Nanobody variants against a thioredoxin family protein

The target was a thioredoxin family protein from Betaproteobacteria.

Target sequence: MNTLSRVLTGLLFALLSSLGVAQDLPTKFDPHRDAAKDVTTAQSLAKATGRRVLVDVGGEWCVWCRMLDRFIASQPPIRALIDSQYVWVKVNYSPENKNTAVLSRWPKIRGYPYLLVLDGAGKLLHAQGVQGLETETEKEADENYDPDRVMAFLNRYATATSVPAQHY

Starting nanobody, numbered sequentially along the chain: EVQLVESGGGVVQPGGSLRLSCAASGFTFRHSDTAWYRQAAGIERELIASILIRGFTYYVDSVKGRFTISRDNSENTMYLQMNSLRAEDTGLYYCARLNPADPEKDYWGQGTLVTVSS

Here is the predicted structure of the unmutated complex.
Amino acid sequence: MNTLSRVLTGLLFALLSSLGVAQDLPTKFDPHRDAAKDVTTAQSLAKATGRRVLVDVGGEWCVWCRMLDRFIASQPPIRALIDSQYVWVKVNYSPENKNTAVLSRWPKIRGYPYLLVLDGAGKLLHAQGVQGLETETEKEADENYDPDRVMAFLNRYATATSVPAQHY
Amino acid sequence: EVQLVESGGGVVQPGGSLRLSCAASGFTFRHSDTAWYRQAAGIERELIASILIRGFTYYVDSVKGRFTISRDNSENTMYLQMNSLRAEDTGLYYCARLNPADPEKDYWGQGTLVTVSS
Repeated sequence: MNTLSRVLTGLLFALLSSLGVAQDLPTKFDPHRDAAKDVTTAQSLAKATGRRVLVDVGGEWCVWCRMLDRFIASQPPIRALIDSQYVWVKVNYSPENKNTAVLSRWPKIRGYPYLLVLDGAGKLLHAQGVQGLETETEKEADENYDPDRVMAFLNRYATATSVPAQHY
Repeated sequence: EVQLVESGGGVVQPGGSLRLSCAASGFTFRHSDTAWYRQAAGIERELIASILIRGFTYYVDSVKGRFTISRDNSENTMYLQMNSLRAEDTGLYYCARLNPADPEKDYWGQGTLVTVSS
């Protein structure tokens, strides 16, 4: 391989990294985005990379949504697992845009945030409210999510660890 | 019938302190998710701090360590202790009762003005 071929290869990887990281999917709940398009984009990326889609439904008005975002930002192992196994997509629910068309595809949401795990074809694999992710400790603190419960949820539905029909 | 009334706003110098109060009727703080919001001129209302039914508290980064949210369930009153006040803390402060499924069903007070200036 000559120098020109190495430069072209490096430019292609750089362009793919730029296109795949921050420009195509929302980093916050945005009432002005097309959520159906965002979910479709997330599905295509998940399929291309062997990952799941993690749909995060909520709003910037939602304290529990902000708490989840802060929690995940503070947990490097959880961030690494999400990045490697999931395509995270935020779907807005707010007075300005309730995204009824896209949200009607899934079970009724009784509170936010609400997490949905899809495969690359858009099939719903799991729906997760915050109750199963909260710490069991009663305390007045900023952090109300349990790292072990969040890790267990994420590991259970990742592609390498798909759970057969189980029951307890 | 749900009402919230804020009080305790005023003018203070930078580095000063204020304590805001929110008196409620038609519901109890003990059984509610509640919060303080702030609105500066020309900006949308922003969440400052929350205290939830189970007692968990939340603070936005800009006030964490300076502000303390609390409630006195026997007097059905919520408080915001604001210390180390800065010019950017100037605004109209609202207390709210939150609806976890529908923000259009939140209840709001009228607001109390806090001005931080020398």

All structures and binding changes below were predicted by computer, and none was measured in an experiment.

Round 1. T57R replaced a CDR2 threonine whose backbone hydrogen-bonded to that of target A141. Predicted affinity was higher, and the variant became the running best. The arginine kept that bond and added a salt bridge to target E140, while binder R54 gained a hydrogen bond to the backbone of target E136. A longer side chain reaching this acidic loop probably helped.

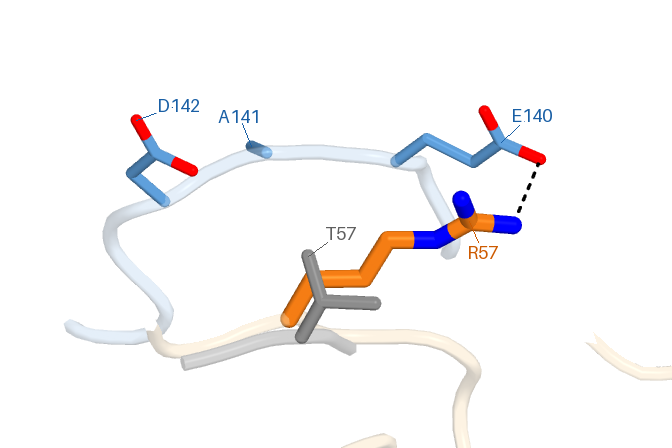
T57R beside target E140, A141 and D142, with the old side chain gray, the new one orange and target residues blue. Only one of the repeated predictions is pictured each time, with dashes for its possible hydrogen bonds; only those that persist from model to model count as bonds in the text.

Round 2. Y58W+L98A changed a CDR2 tyrosine that lay against target V63, R66, M67 and R70, hydrogen-bonding to the last, and a CDR3 leucine that touched target W64. Predicted binding was reduced. The tryptophan covered the same helical residues without the hydrogen bond, and neither the alanine nor binder D33 held on to target W64. Either loss could have mattered, but the edits were not tested separately.

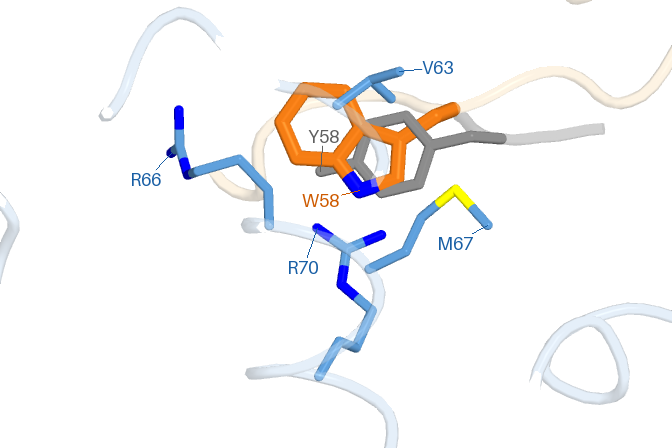
Y58W with target V63, R66, M67 and R70.

Round 3. F56R exchanged a CDR2 phenylalanine resting on target T135 and N144. Predicted binding was essentially unchanged, and the edit was not kept. The arginine still touched target N144 and hydrogen-bonded to the backbone of T137 and K139, while binder R54 gained a salt bridge to target E138. Polar contacts apparently made up for the lost ring.

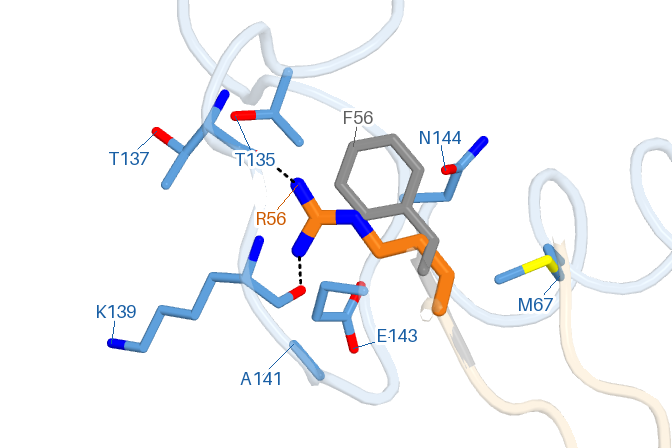
F56R near target T135, T137, K139 and N144.

Round 4. P103F altered a CDR3 proline that sat against target W61 and P95. Predicted affinity was lower. The phenylalanine also reached target Y93, S94 and K98, but binder L47, F56 and E104 lost their packing against target R66, T135 and P95, respectively. Making room for the ring may have shifted the rest of the nanobody.

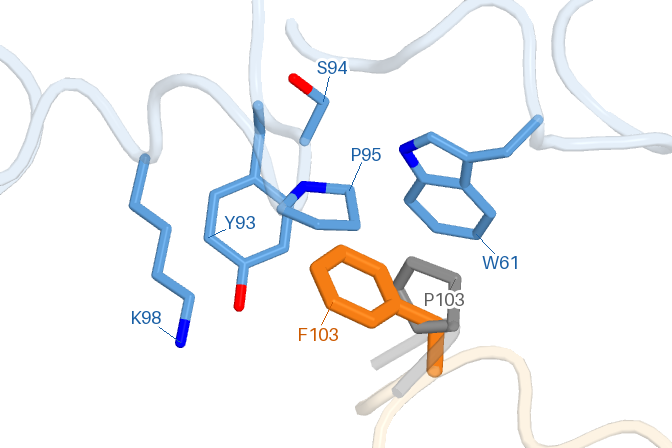
P103F among target W61, Y93, S94, P95 and K98.

Round 5. R57Y replaced the arginine that paired with target E140 and shared a backbone hydrogen bond with target A141. Predicted binding stayed about the same, so the running best retained arginine. The tyrosine preserved the backbone bond and leaned on both target residues, suggesting that reaching E140 mattered more than carrying a positive charge.

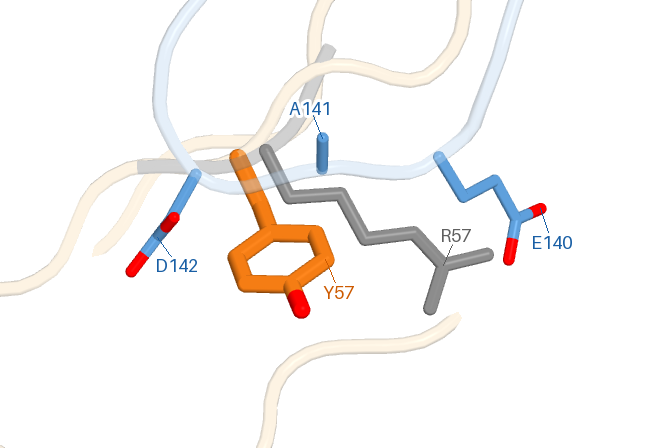
R57Y beside target E140, A141 and D142.

Round 6. D33N+E104D changed a CDR1 aspartate touching target W64 and a CDR3 glutamate that touched target P95 and formed a salt bridge with target K98. Predicted affinity was much lower. Both new residues kept those contacts, although binder R54 lost its bond to the backbone of target E136. One edit removed a charge and the other shortened a side chain, but the contacts did not explain so large a drop or show which was responsible.

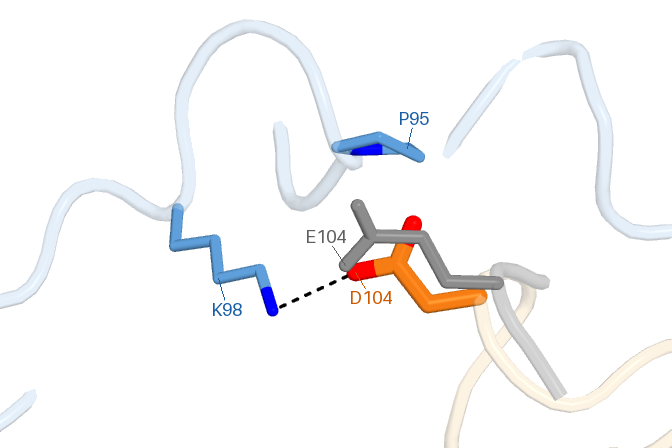
E104D with target P95 and K98.

Round 7. G55R gave a side chain to a CDR2 glycine that only grazed target K139. Predicted binding was reduced. The arginine merely brushed target K139 and A141, so the contacts offered little explanation. Glycine allows backbone shapes that other residues resist, and this loop may have needed one.

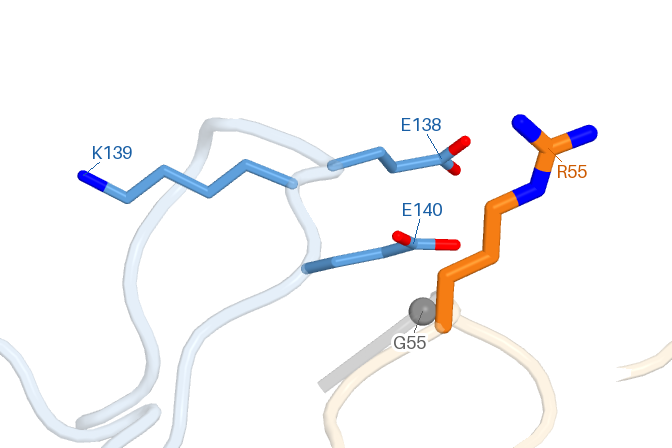
G55R near target E138, K139 and E140.

Round 8. N99L replaced a CDR3 asparagine in marginal contact with target W61 and W64. The variant had lower predicted affinity. The leucine found no lasting partner, binder P100 lost its backbone hydrogen bond to target Y112, and binder P103 came off target P95. The asparagine probably helped to shape CDR3 for its neighbours' contacts.

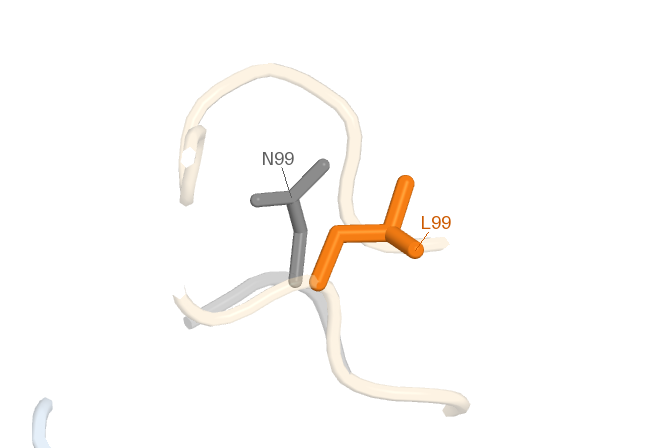
N99L, with no target residue near enough to be drawn.

Round 9. P100I changed a CDR3 proline that touched target W64 and bonded backbone to backbone with target Y112. This left predicted binding about level, and the proline stayed. The isoleucine kept both interactions and also met target G111. A bond made through the main chain may explain this tolerance for a different side chain.

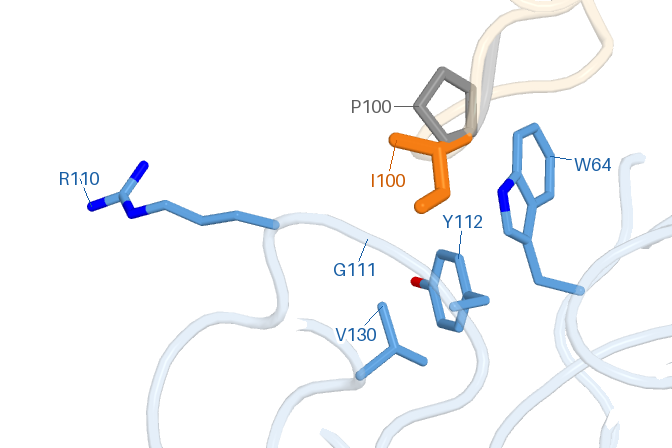
P100I with target W64, G111 and Y112.

Round 10. P103L replaced the proline lying against target W61 and P95. Predicted affinity was about the same, and the edit was not carried forward. The leucine touched target W61, Y93 and Y112 and made a backbone hydrogen bond with target R110, while binder contacts with target R66 and T135 were lost at positions 47, 54 and 56. Gains and losses seemed to cancel.

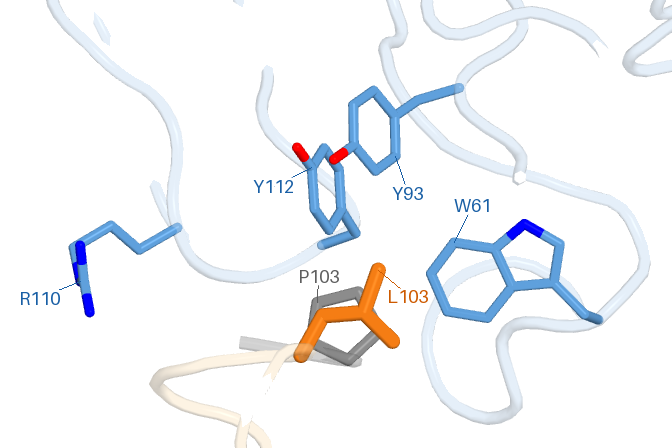
P103L near target W61, Y93, R110 and Y112, with the old binder laid onto the new pose.

Round 11. D33F put an aromatic ring in place of the aspartate next to target W64. Predicted binding was reduced. The phenylalanine touched the same tryptophan, but binder L98 no longer did, and the CDR2 contacts rearranged. The ring may have crowded out the leucine.

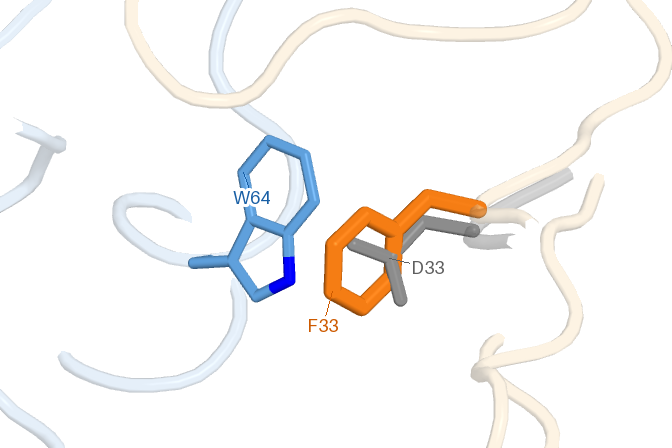
D33F beside target W64.

Round 12. R54E reversed the charge of a CDR2 arginine that formed a salt bridge with target E134 and hydrogen bonds to the backbone of target T135 and E136. Predicted affinity was far lower. The variant could not be placed reliably on the target, so its contacts were unknown. A glutamate side chain cannot donate those hydrogen bonds and was probably repelled by the acidic loop.

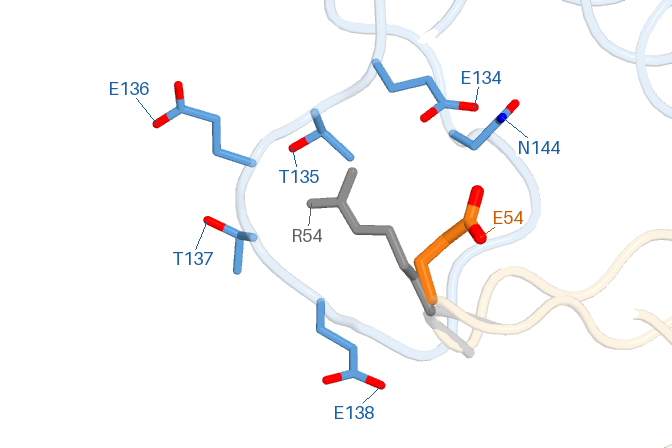
R54E near target E134, T135, E136 and E138, with the variant laid onto the earlier design's pose.

Round 13. P103W substituted tryptophan for the proline on target W61 and P95. Predicted binding was sharply reduced. Like phenylalanine, the tryptophan added target Y93, S94 and K98, while binder L47, R54 and F56 lost contacts. Since leucine had been tolerated, the likely problem was fitting a broad, rigid ring here, with the larger ring costing more.

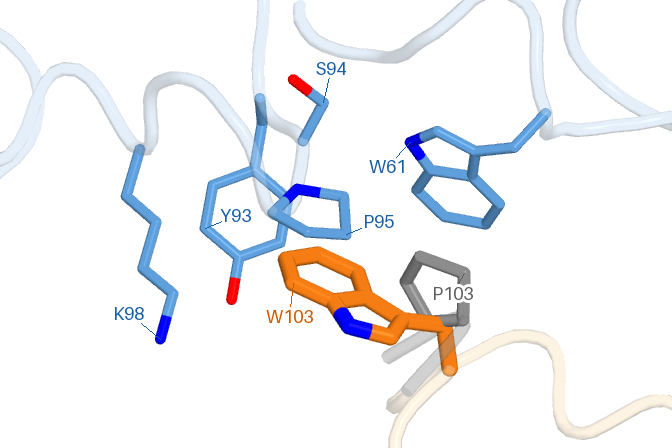
P103W among target W61, Y93, S94, P95 and K98.

Round 14. F56T+P100N changed the phenylalanine on target T135 and N144 and the proline that met target W64 and Y112. Predicted binding was improved, and both edits entered the running best. The threonine hydrogen-bonded to the backbone of target A141 and touched E143 and N144, while the asparagine preserved the proline's contacts. Binder R54 traded its bond to target E136 for one to N144. A small polar residue plausibly suited this polar loop, but neither edit was tested alone.

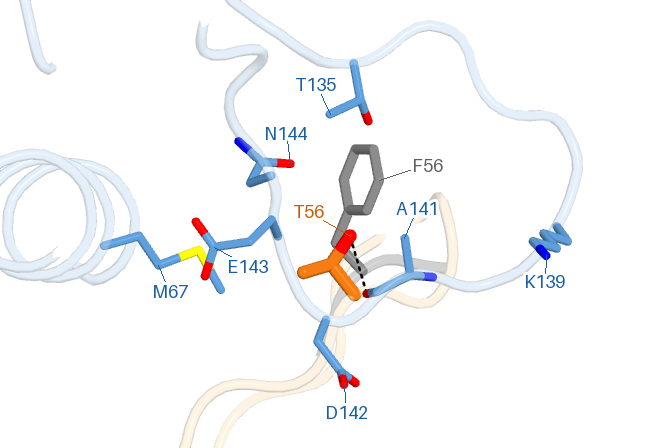
F56T with target T135, A141, E143 and N144.

Round 15. D106Y replaced a CDR3 aspartate that had no consistent contact with the target. Predicted affinity was higher, making this variant the running best. The tyrosine lay against target W61 and hydrogen-bonded to its backbone, and binder L52 gained contact with target N144. A ring bearing a hydroxyl probably helped by supplying both packing and a polar bond from a previously idle position.

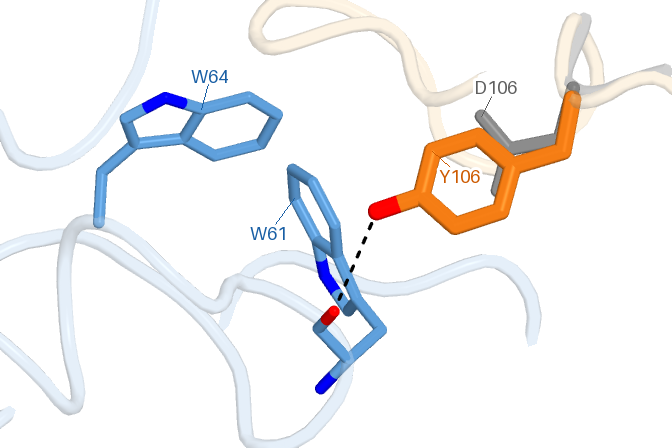
D106Y beside target W61 and W64.

Round 16. Y58M+P103Y altered the tyrosine spanning target V63, R66, M67 and R70 and the proline on target W61 and P95. Predicted binding was reduced. The methionine gave up target V63 and reached A141, the new tyrosine kept the proline's partners, and binder L47, L52 and R54 lost contacts. The result matched those for other aromatic residues at position 103, though the methionine may have contributed.

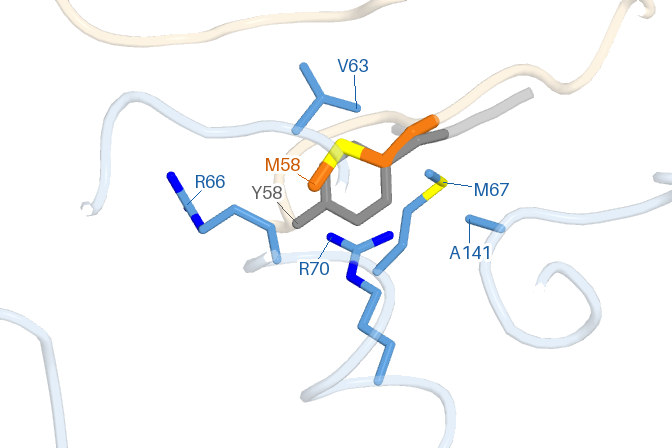
Y58M with target V63, R66, M67, R70 and A141.

The best design overall was that of round 15, carrying F56T+T57R+P100N+D106Y. Its predicted affinity was much higher than that of the starting nanobody, and its interface was modelled with confidence.

Final sequence: EVQLVESGGGVVQPGGSLRLSCAASGFTFRHSDTAWYRQAAGIERELIASILIRGTRYYVDSVKGRFTISRDNSENTMYLQMNSLRAEDTGLYYCARLNNADPEKYYWGQGTLVTVSS

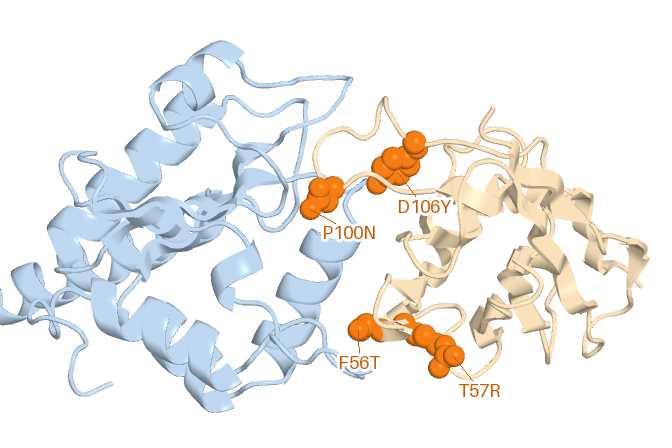
The whole final complex, with the target pale blue, the binder pale orange and side chains that differ from the start as orange spheres.

Along the target's acidic loop from E134 to N144, the predictions favored a CDR2 with hydrogen-bond donors: arginine at binder position 54 and threonine at 56, the latter tested only with asparagine at 100. Glycine was preferred to arginine at 55. Position 57 did best with a long side chain, either arginine or tyrosine, although its contact with target E140 was not evident in the final model.

On the target helix, the favored design placed binder L47, L52 and Y58 against the surface from V63 to R70, with binder D61 forming a salt bridge to target R70. Binder D33, L98 and N100 gathered around target W64, and the backbone at position 100 bonded to target Y112. Binder Y106 and P103 covered target W61, while binder E104 paired with target K98.

The predictions argued most strongly against a negative charge at binder position 54, tryptophan at 103 and the D33N+E104D pair. They also disfavored phenylalanine at 33 or 103, leucine at 99, and both pairs of edits that replaced Y58. Extra local contacts often brought no predicted benefit when the rest of the interface shifted to accommodate them.